Tuning a nanobody against a Pam3 plug gp18 domain protein

The target is a cyanophage baseplate Pam3 plug gp18 domain-containing protein from Erwiniaceae.

Target sequence: MTITEIPLTPDNQLFDISINNIDYKMRIIWRESGWFLDLQNSDGADIIAGIPLVTGADLVAQYAYLQLGFGLWLFSDSSGNTAPGQYDLGYTAHLCIITEAA

Starting nanobody, numbered sequentially along the chain: QLQLVESGGGLVQAGGSLRLSCTASGSTKDMGWFRQGPGKEREFVAVIEWSGSDTYYVDSVKGRFTISRDNAKNTLYLQMNSLKSEDTAVYYCAASTGELMRFTYWGKGTRVTVSS

Predicted complex (target, then binder):
């Protein structure tokens, strides 16, 4: 497997990303008390919307039927935290892509 | 049904070392260590790929903890050095038999207590 960190900031953001040679867009939005991710195709249409950025599991495990070919994990440097605070993203909370090598 | 059994927990003074082991009853893919401190939720510690070539650690343990595995023995290890009171927790072994880091099998845990 390969683990690649997505370099985020604690800001609302929209960016292009290539995973397994497929182009996506990701939108990161702070809503009330949590960070959320929208995964979009290259045209900006939602593939999965409203994924809460939390630690402890693959964020797209329940979407295995989409056969994305990658997983998403949030790792926190802070002990005991399951959800990053507003200013943690990219500093103490790290969003990572998990891919399988051939 | 895959079973995971942890061992090696105990009481240790701060600055000391422990080595945890986890024996799987069958073949696994990715394996990892998680921990749950008193009054806290379970948190990620480290993961190792099935071949042993790729590892990832939470920053709070980098440089102090080393994850490794022996696939001939179906055994996962966690070498814990320079232990701190914050490392006090029940440590859980986790395993995937599928793709990616989708841990569906969990051990019962082994207790580690770090005294000052």
């Amino acid at each position: 497997m390969t683990i690649t960190e997505i370099p985020l900031t604690p800001d609302n953001q929209l960016f292009d990303i290539s995973i397994n040679n497929i182009d996506y867009k990701m939108r990161i939005i702070w809503r009330e008390s949590g960070w959320f991710l929208d995964l979009q195709n290259s045209d900006g249409a939602d593939i999965i919307a409203g994924i809460p950025l939390v630690t402890g599991a693959d964020l797209v495990a329940q979407y295995a039927y989409l056969q994305l070919g990658f997983g998403l994990w949030l790792f926190s440097d802070s002990s005991g935290n399951t959800a990053p605070g507003q200013y943690d993203l990219g500093y103490t909370a790290h969003l990572c892509i998990i891919t399988e090598a051939a | 049904q895959l079973q995971l059994v942890e061992s090696g927990g105990g009481l240790v003074q701060a600055g000391g070392s422990l080595r945890l082991s986890c024996t799987a009853s069958g073949s696994t893919k990715d394996m990892g260590w998680f921990r749950q401190g008193p009054g806290k939720e379970r948190e990620f510690v480290a993961v190792i790929e099935w071949s042993g070539s790729d590892t990832y650690y939470v920053d709070s343990v980098k440089g102090r903890f080393t994850i490794s595995r022996d696939n001939a023995k179906n055994t996962l290890y966690l070498q814990m050095n320079s232990l701190k009171s914050e490392d006090t927790a029940v440590y859980y072994c986790a395993a995937s038999t599928g793709e990616l880091m989708r841990f569906t099998y969990w051990g019962k845990g082994t207790r580690v207590t770090v005294s000052s």

Nothing here is measured in a lab: the structures and all effects on binding are computed predictions.

What's the verdict on leucine in place of the binder's Met101, which nestles among the target's Met1, Trp73, Phe75 and Ile98? Unfavorable, with weaker predicted binding. The variant cannot be placed reliably on the target. Both side chains are hydrophobic, so this patch may prefer methionine's flexible, unbranched shape.

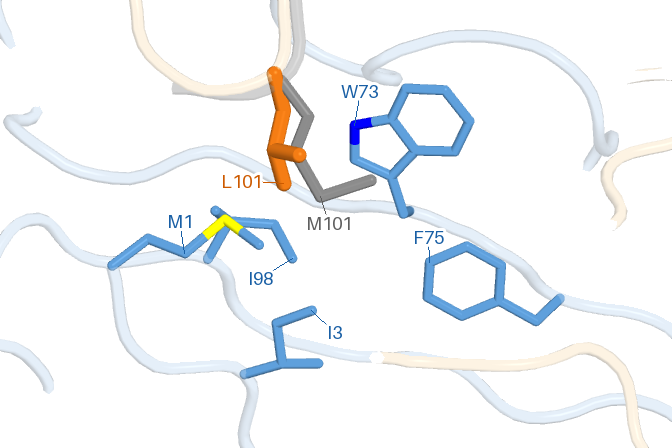
Leucine (orange) in place of Met101 (gray), overlaid on the earlier pose, with target residues including Trp73 and Phe75 in blue. These views use one predicted model apiece and draw its polar contacts as dashes; only those that persist from model to model count as bonds in the text.

What's the outcome of proline in place of the binder's Val47, which rests against the target's Met1? No meaningful shift in predicted binding, so the starting sequence remains the working design. Proline keeps the contact, and the binder's Phe44 now meets the target's Trp73. Either small nonpolar side chain seems to serve.

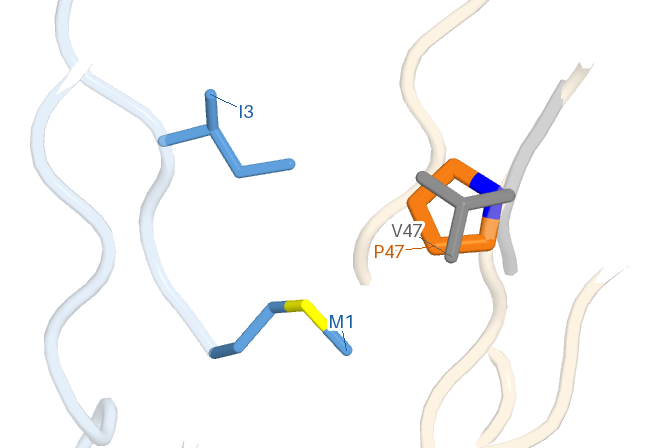
Proline in place of Val47, beside the target's Met1 and Ile3.

How does affinity respond to tyrosine in place of the binder's Arg102, which forms a salt bridge with the target's Asp58 and touches its Ala61? Predicted affinity decreases. No dependable binding position emerges, plausibly because neutral tyrosine cannot replace the charge pairing.

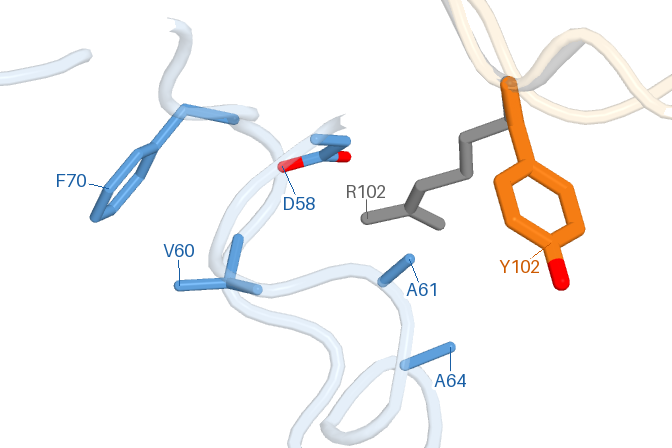
Tyrosine in place of Arg102, overlaid on the earlier pose near the target's Asp58 and Ala61.

Does the binder lose grip with valine in place of Tyr56, isoleucine in place of Leu100 and tryptophan in place of Arg102? Tyr56 covers the target's Ile3 and Phe75, Leu100 lies against its Phe70, Ile98, Thr99 and Glu100, and Arg102 pairs with its Asp58. Yes, the predicted hold is reduced. The new contacts are uncertain, and although the missing positive charge is a suspect, no single substitution can be blamed.

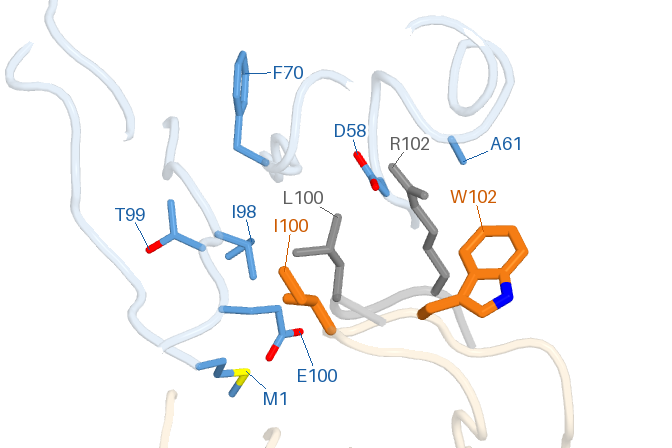
Isoleucine in place of Leu100 and tryptophan in place of Arg102, overlaid on the earlier pose near the target's Phe70 and Asp58.

Does phenylalanine in place of the binder's Met101, beside the target's aromatic Trp73 and Phe75, improve on the working design? No, predicted binding declines. The complex has no clear arrangement. A rigid ring, like branched leucine, may fit poorly where methionine can bend.

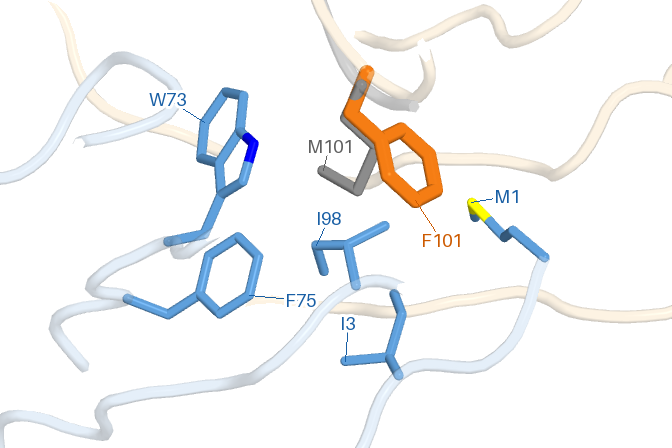
Phenylalanine in place of Met101, overlaid on the earlier pose near the target's Trp73 and Phe75.

Would arginine in place of Tyr56, aspartate in place of Leu100 and glutamate in place of Arg102 compromise the binder's hold? The originals meet the target's Phe75, Phe70 and Asp58, respectively. Yes, a weaker hold is expected. With no trustworthy geometry, the reason is an inference: charges would land on hydrophobic surfaces, and an acid would face Asp58.

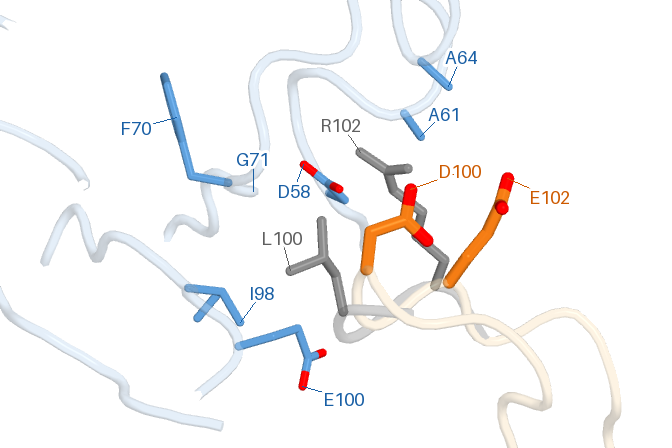
Aspartate in place of Leu100 and glutamate in place of Arg102, overlaid on the earlier pose near the target's Phe70 and Asp58.

What's the verdict on histidine in place of the binder's Leu100, which touches the target's Phe70 and Ile98 and makes a backbone hydrogen bond to its Glu100? Unfavorable, with weaker computed binding. The variant's placement is unresolved. Histidine offers the same backbone, so its more polar side chain is the likelier problem.

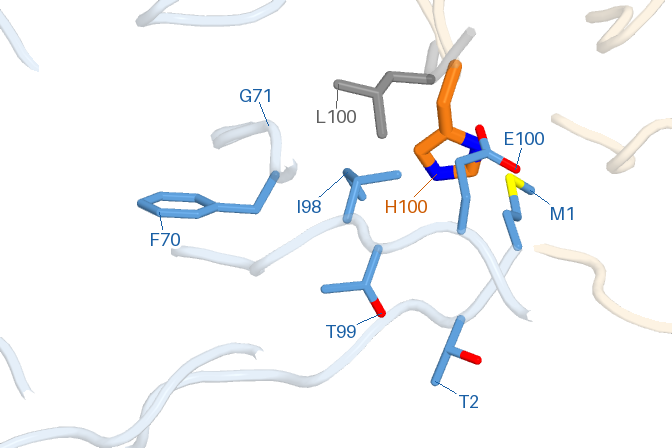
Histidine in place of Leu100, overlaid on the earlier pose near the target's Phe70 and Glu100.

What comes of histidine in place of the binder's Arg102, the partner of the target's Asp58? A reduction in predicted binding. No contacts can be assigned with confidence, but histidine is shorter and mostly uncharged at neutral pH, probably making it a poor match for the acid.

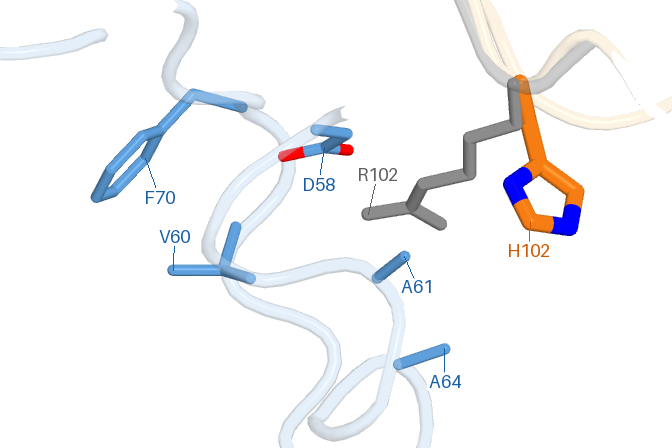
Histidine in place of Arg102, overlaid on the earlier pose near the target's Asp58 and Ala61.

How does asparagine in place of the binder's Leu100, next to the target's Phe70 and Ile98, affect affinity? Predicted affinity drops, and the binding position becomes uncertain. Asparagine is close to leucine in size, which suggests that hydrophobic character matters here.

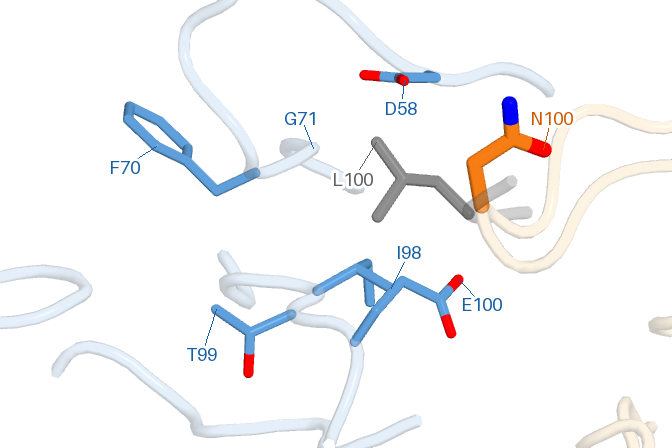
Asparagine in place of Leu100, overlaid on the earlier pose near the target's Phe70 and Ile98.

Does serine in place of the binder's Arg102, which reaches the target's Asp58 and Ala61, loosen the hold? Yes, the modelled hold weakens, with no convincing fit. Even a small side chain fares poorly, pointing to lost charge and reach more than to crowding.

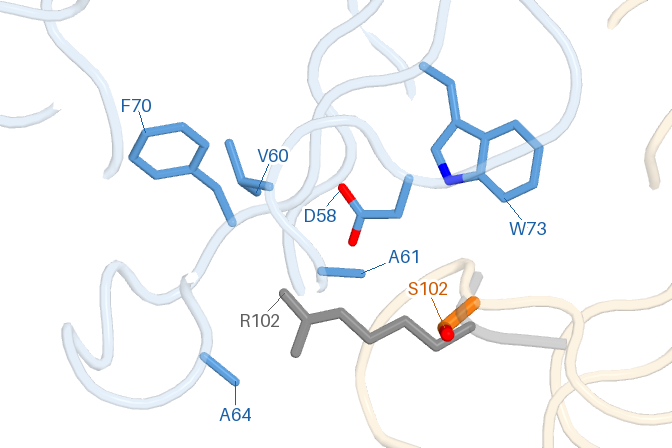
Serine in place of Arg102, near the target's Asp58 and Ala61.

Does glycine in place of the binder's Glu99, which only grazes the target's Glu100, improve on the working design? Yes, predicted binding improves greatly, and this becomes the working design. Glycine also makes little contact, while the binder's Phe44 picks up the target's Trp73. That contact also appears with Pro47, to no benefit, so contacts alone don't explain the gain. Removing a negative charge near Glu100 may ease repulsion, or glycine may let the loop settle more comfortably.

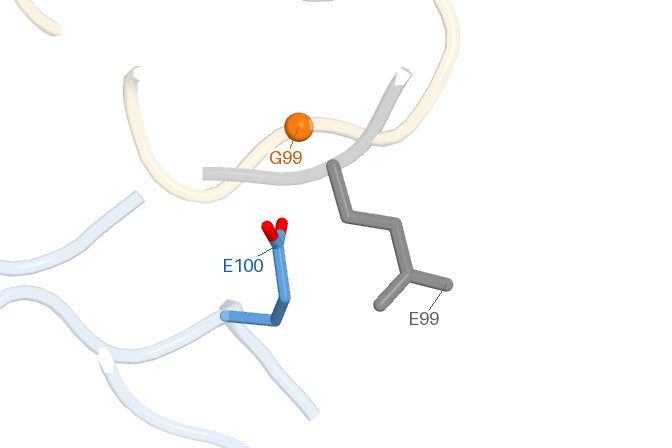
Glycine in place of Glu99, beside the target's Glu100.

Would lysine in place of Tyr56, threonine in place of Leu100 and methionine in place of Arg102 compromise the binder's hold? Tyr56 lies against the target's Ile3 and Phe75, Leu100 against its Phe70, Thr99 and Glu100, and Arg102 against its Asp58. Yes, the predicted hold is far weaker. No reliable complex results, perhaps because hydrophobic contact and the salt bridge suffer together.

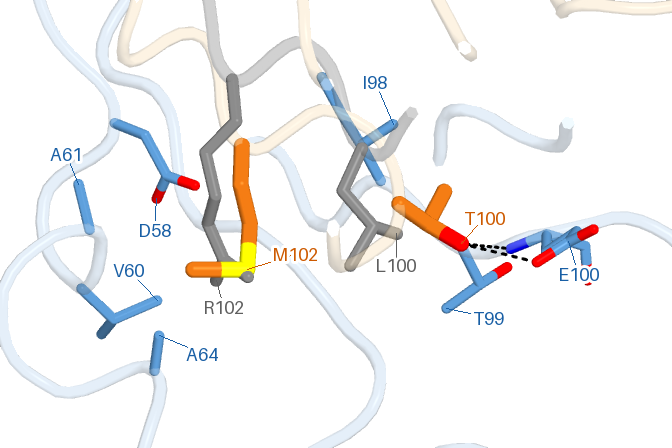
Threonine in place of Leu100 and methionine in place of Arg102, near the target's Glu100 and Asp58.

What's the outcome of aspartate in place of the binder's Glu49, which touches the target's Met1? An improvement in predicted binding, carried forward alongside Gly99. Aspartate keeps that contact, and the binder's Met101 now reaches the target's Ile3. The charge is unchanged, so the shorter side chain may simply accommodate the start of the target chain better.

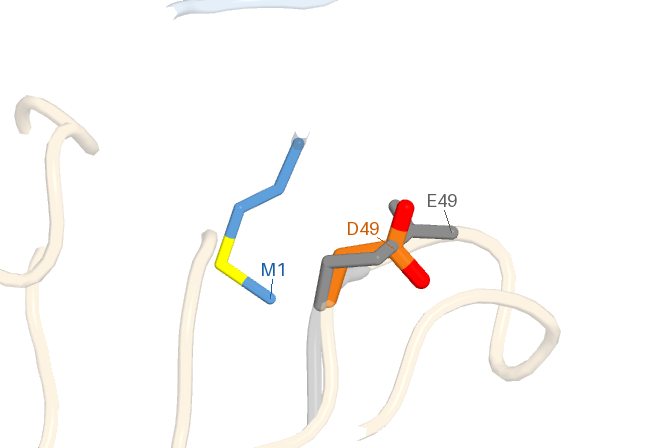
Aspartate in place of Glu49, beside the target's Met1.

What happens to affinity with isoleucine in place of the binder's Arg102, which now hydrogen bonds to the backbone of the target's Phe70 as well as pairing with its Asp58? Predicted affinity falls sharply. The binder's position is unclear, likely because a hydrocarbon side chain can make neither interaction.

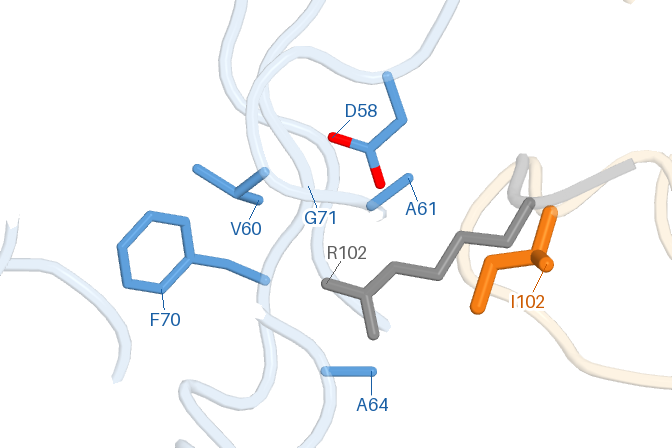
Isoleucine in place of Arg102, near the target's Asp58 and Phe70.

Does phenylalanine in place of the binder's Asp54, which touches the target's Met1 and hydrogen bonds to its backbone, reduce the hold? Yes, the predicted hold is reduced. The ring spreads across the target's Met1, Thr2 and Ile3, and the binder's Asp30 reaches Met1, but the hydrogen bond disappears and the binder's Met101 loses Ile3. Broader contact apparently does not repay those losses.

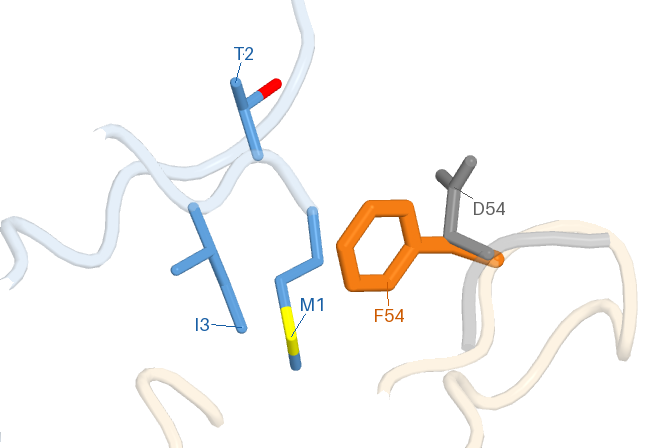
Phenylalanine in place of Asp54, beside the target's Met1, Thr2 and Ile3.

Does a binder with glutamate in place of Asp30, alanine in place of Gly98 and phenylalanine in place of Leu100 improve on the working design? Asp30 sits near the target's like-charged Glu100, Gly98 just brushes that residue, and Leu100 meets the target's Gly69, Phe70, Thr99 and Glu100. Yes, predicted binding improves, and all three substitutions join the working design.

Glu30 reaches the target's Met1, though it stays near Glu100, and the binder's Val47 loses touch with Met1. Ala98 makes no lasting contact. Phe100 keeps leucine's backbone hydrogen bond and all its partners except Thr99. Glutamate's reach or the hydrophobic ring may help, but their contributions cannot be separated.

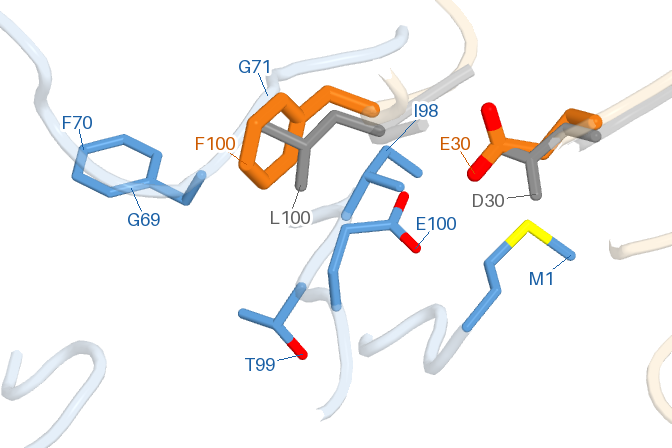
Phenylalanine in place of Leu100 and glutamate in place of Asp30, near the target's Met1, Phe70 and Glu100.

Would lysine in place of Asp54, lysine in place of Gly99 and alanine in place of Phe103 compromise the binder's hold? Asp54 touches the target's Met1, Gly99 skims its Glu100, and Phe103 leans on its Trp73. Yes, a much weaker hold is predicted. The arrangement is uncertain, and the lost ring, a less flexible loop or the reversed charge could each contribute.

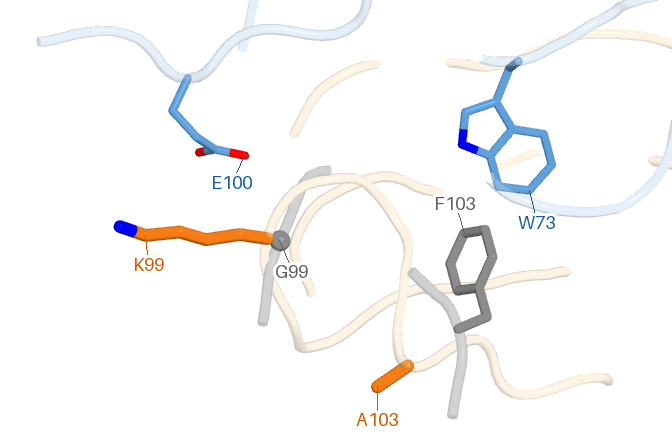
Lysine in place of Gly99 and alanine in place of Phe103, near the target's Glu100 and Trp73.

The best design overall carries Glu30, Asp49, Ala98, Gly99 and Phe100. Its predicted binding ranks far above the start, and its interface is modelled with confidence.

Final sequence: QLQLVESGGGLVQAGGSLRLSCTASGSTKEMGWFRQGPGKEREFVAVIDWSGSDTYYVDSVKGRFTISRDNAKNTLYLQMNSLKSEDTAVYYCAASTAGFMRFTYWGKGTRVTVSS

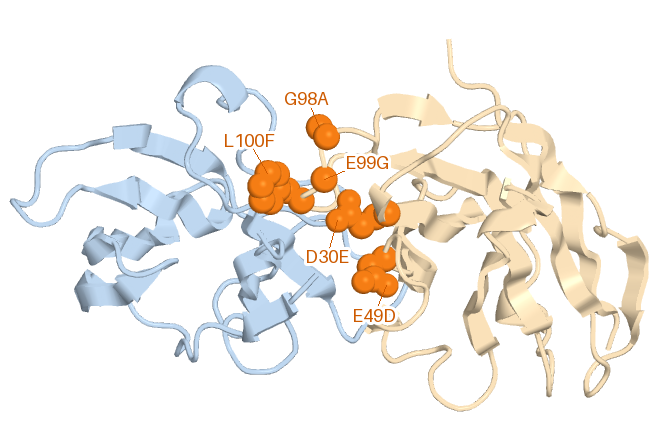
The final complex, with the target pale blue, the binder pale orange and side chains that differ from the start as orange spheres.

The predictions favor a binder that covers the target's Trp73 and Phe75 with aromatic residues (Phe34, Phe44, Tyr56 and Phe103) and a flexible Met101, while Arg102 pairs with the target's Asp58. Binder position 100 suits leucine or phenylalanine against the target's Phe70, with a backbone hydrogen bond to its Glu100. Glycine is favored at binder position 99, and short aspartates at 49 and 54 beside the target's Met1. The binder's Glu43 adds hydrogen bonds to the target's Ser79 and Gly80, though no substitution tests their worth.

On the binder, the predictions argue against giving up Arg102, putting leucine or phenylalanine at 101, making 100 polar, placing a bulky ring at 54, or leaving glutamate at 99 near the target's Glu100.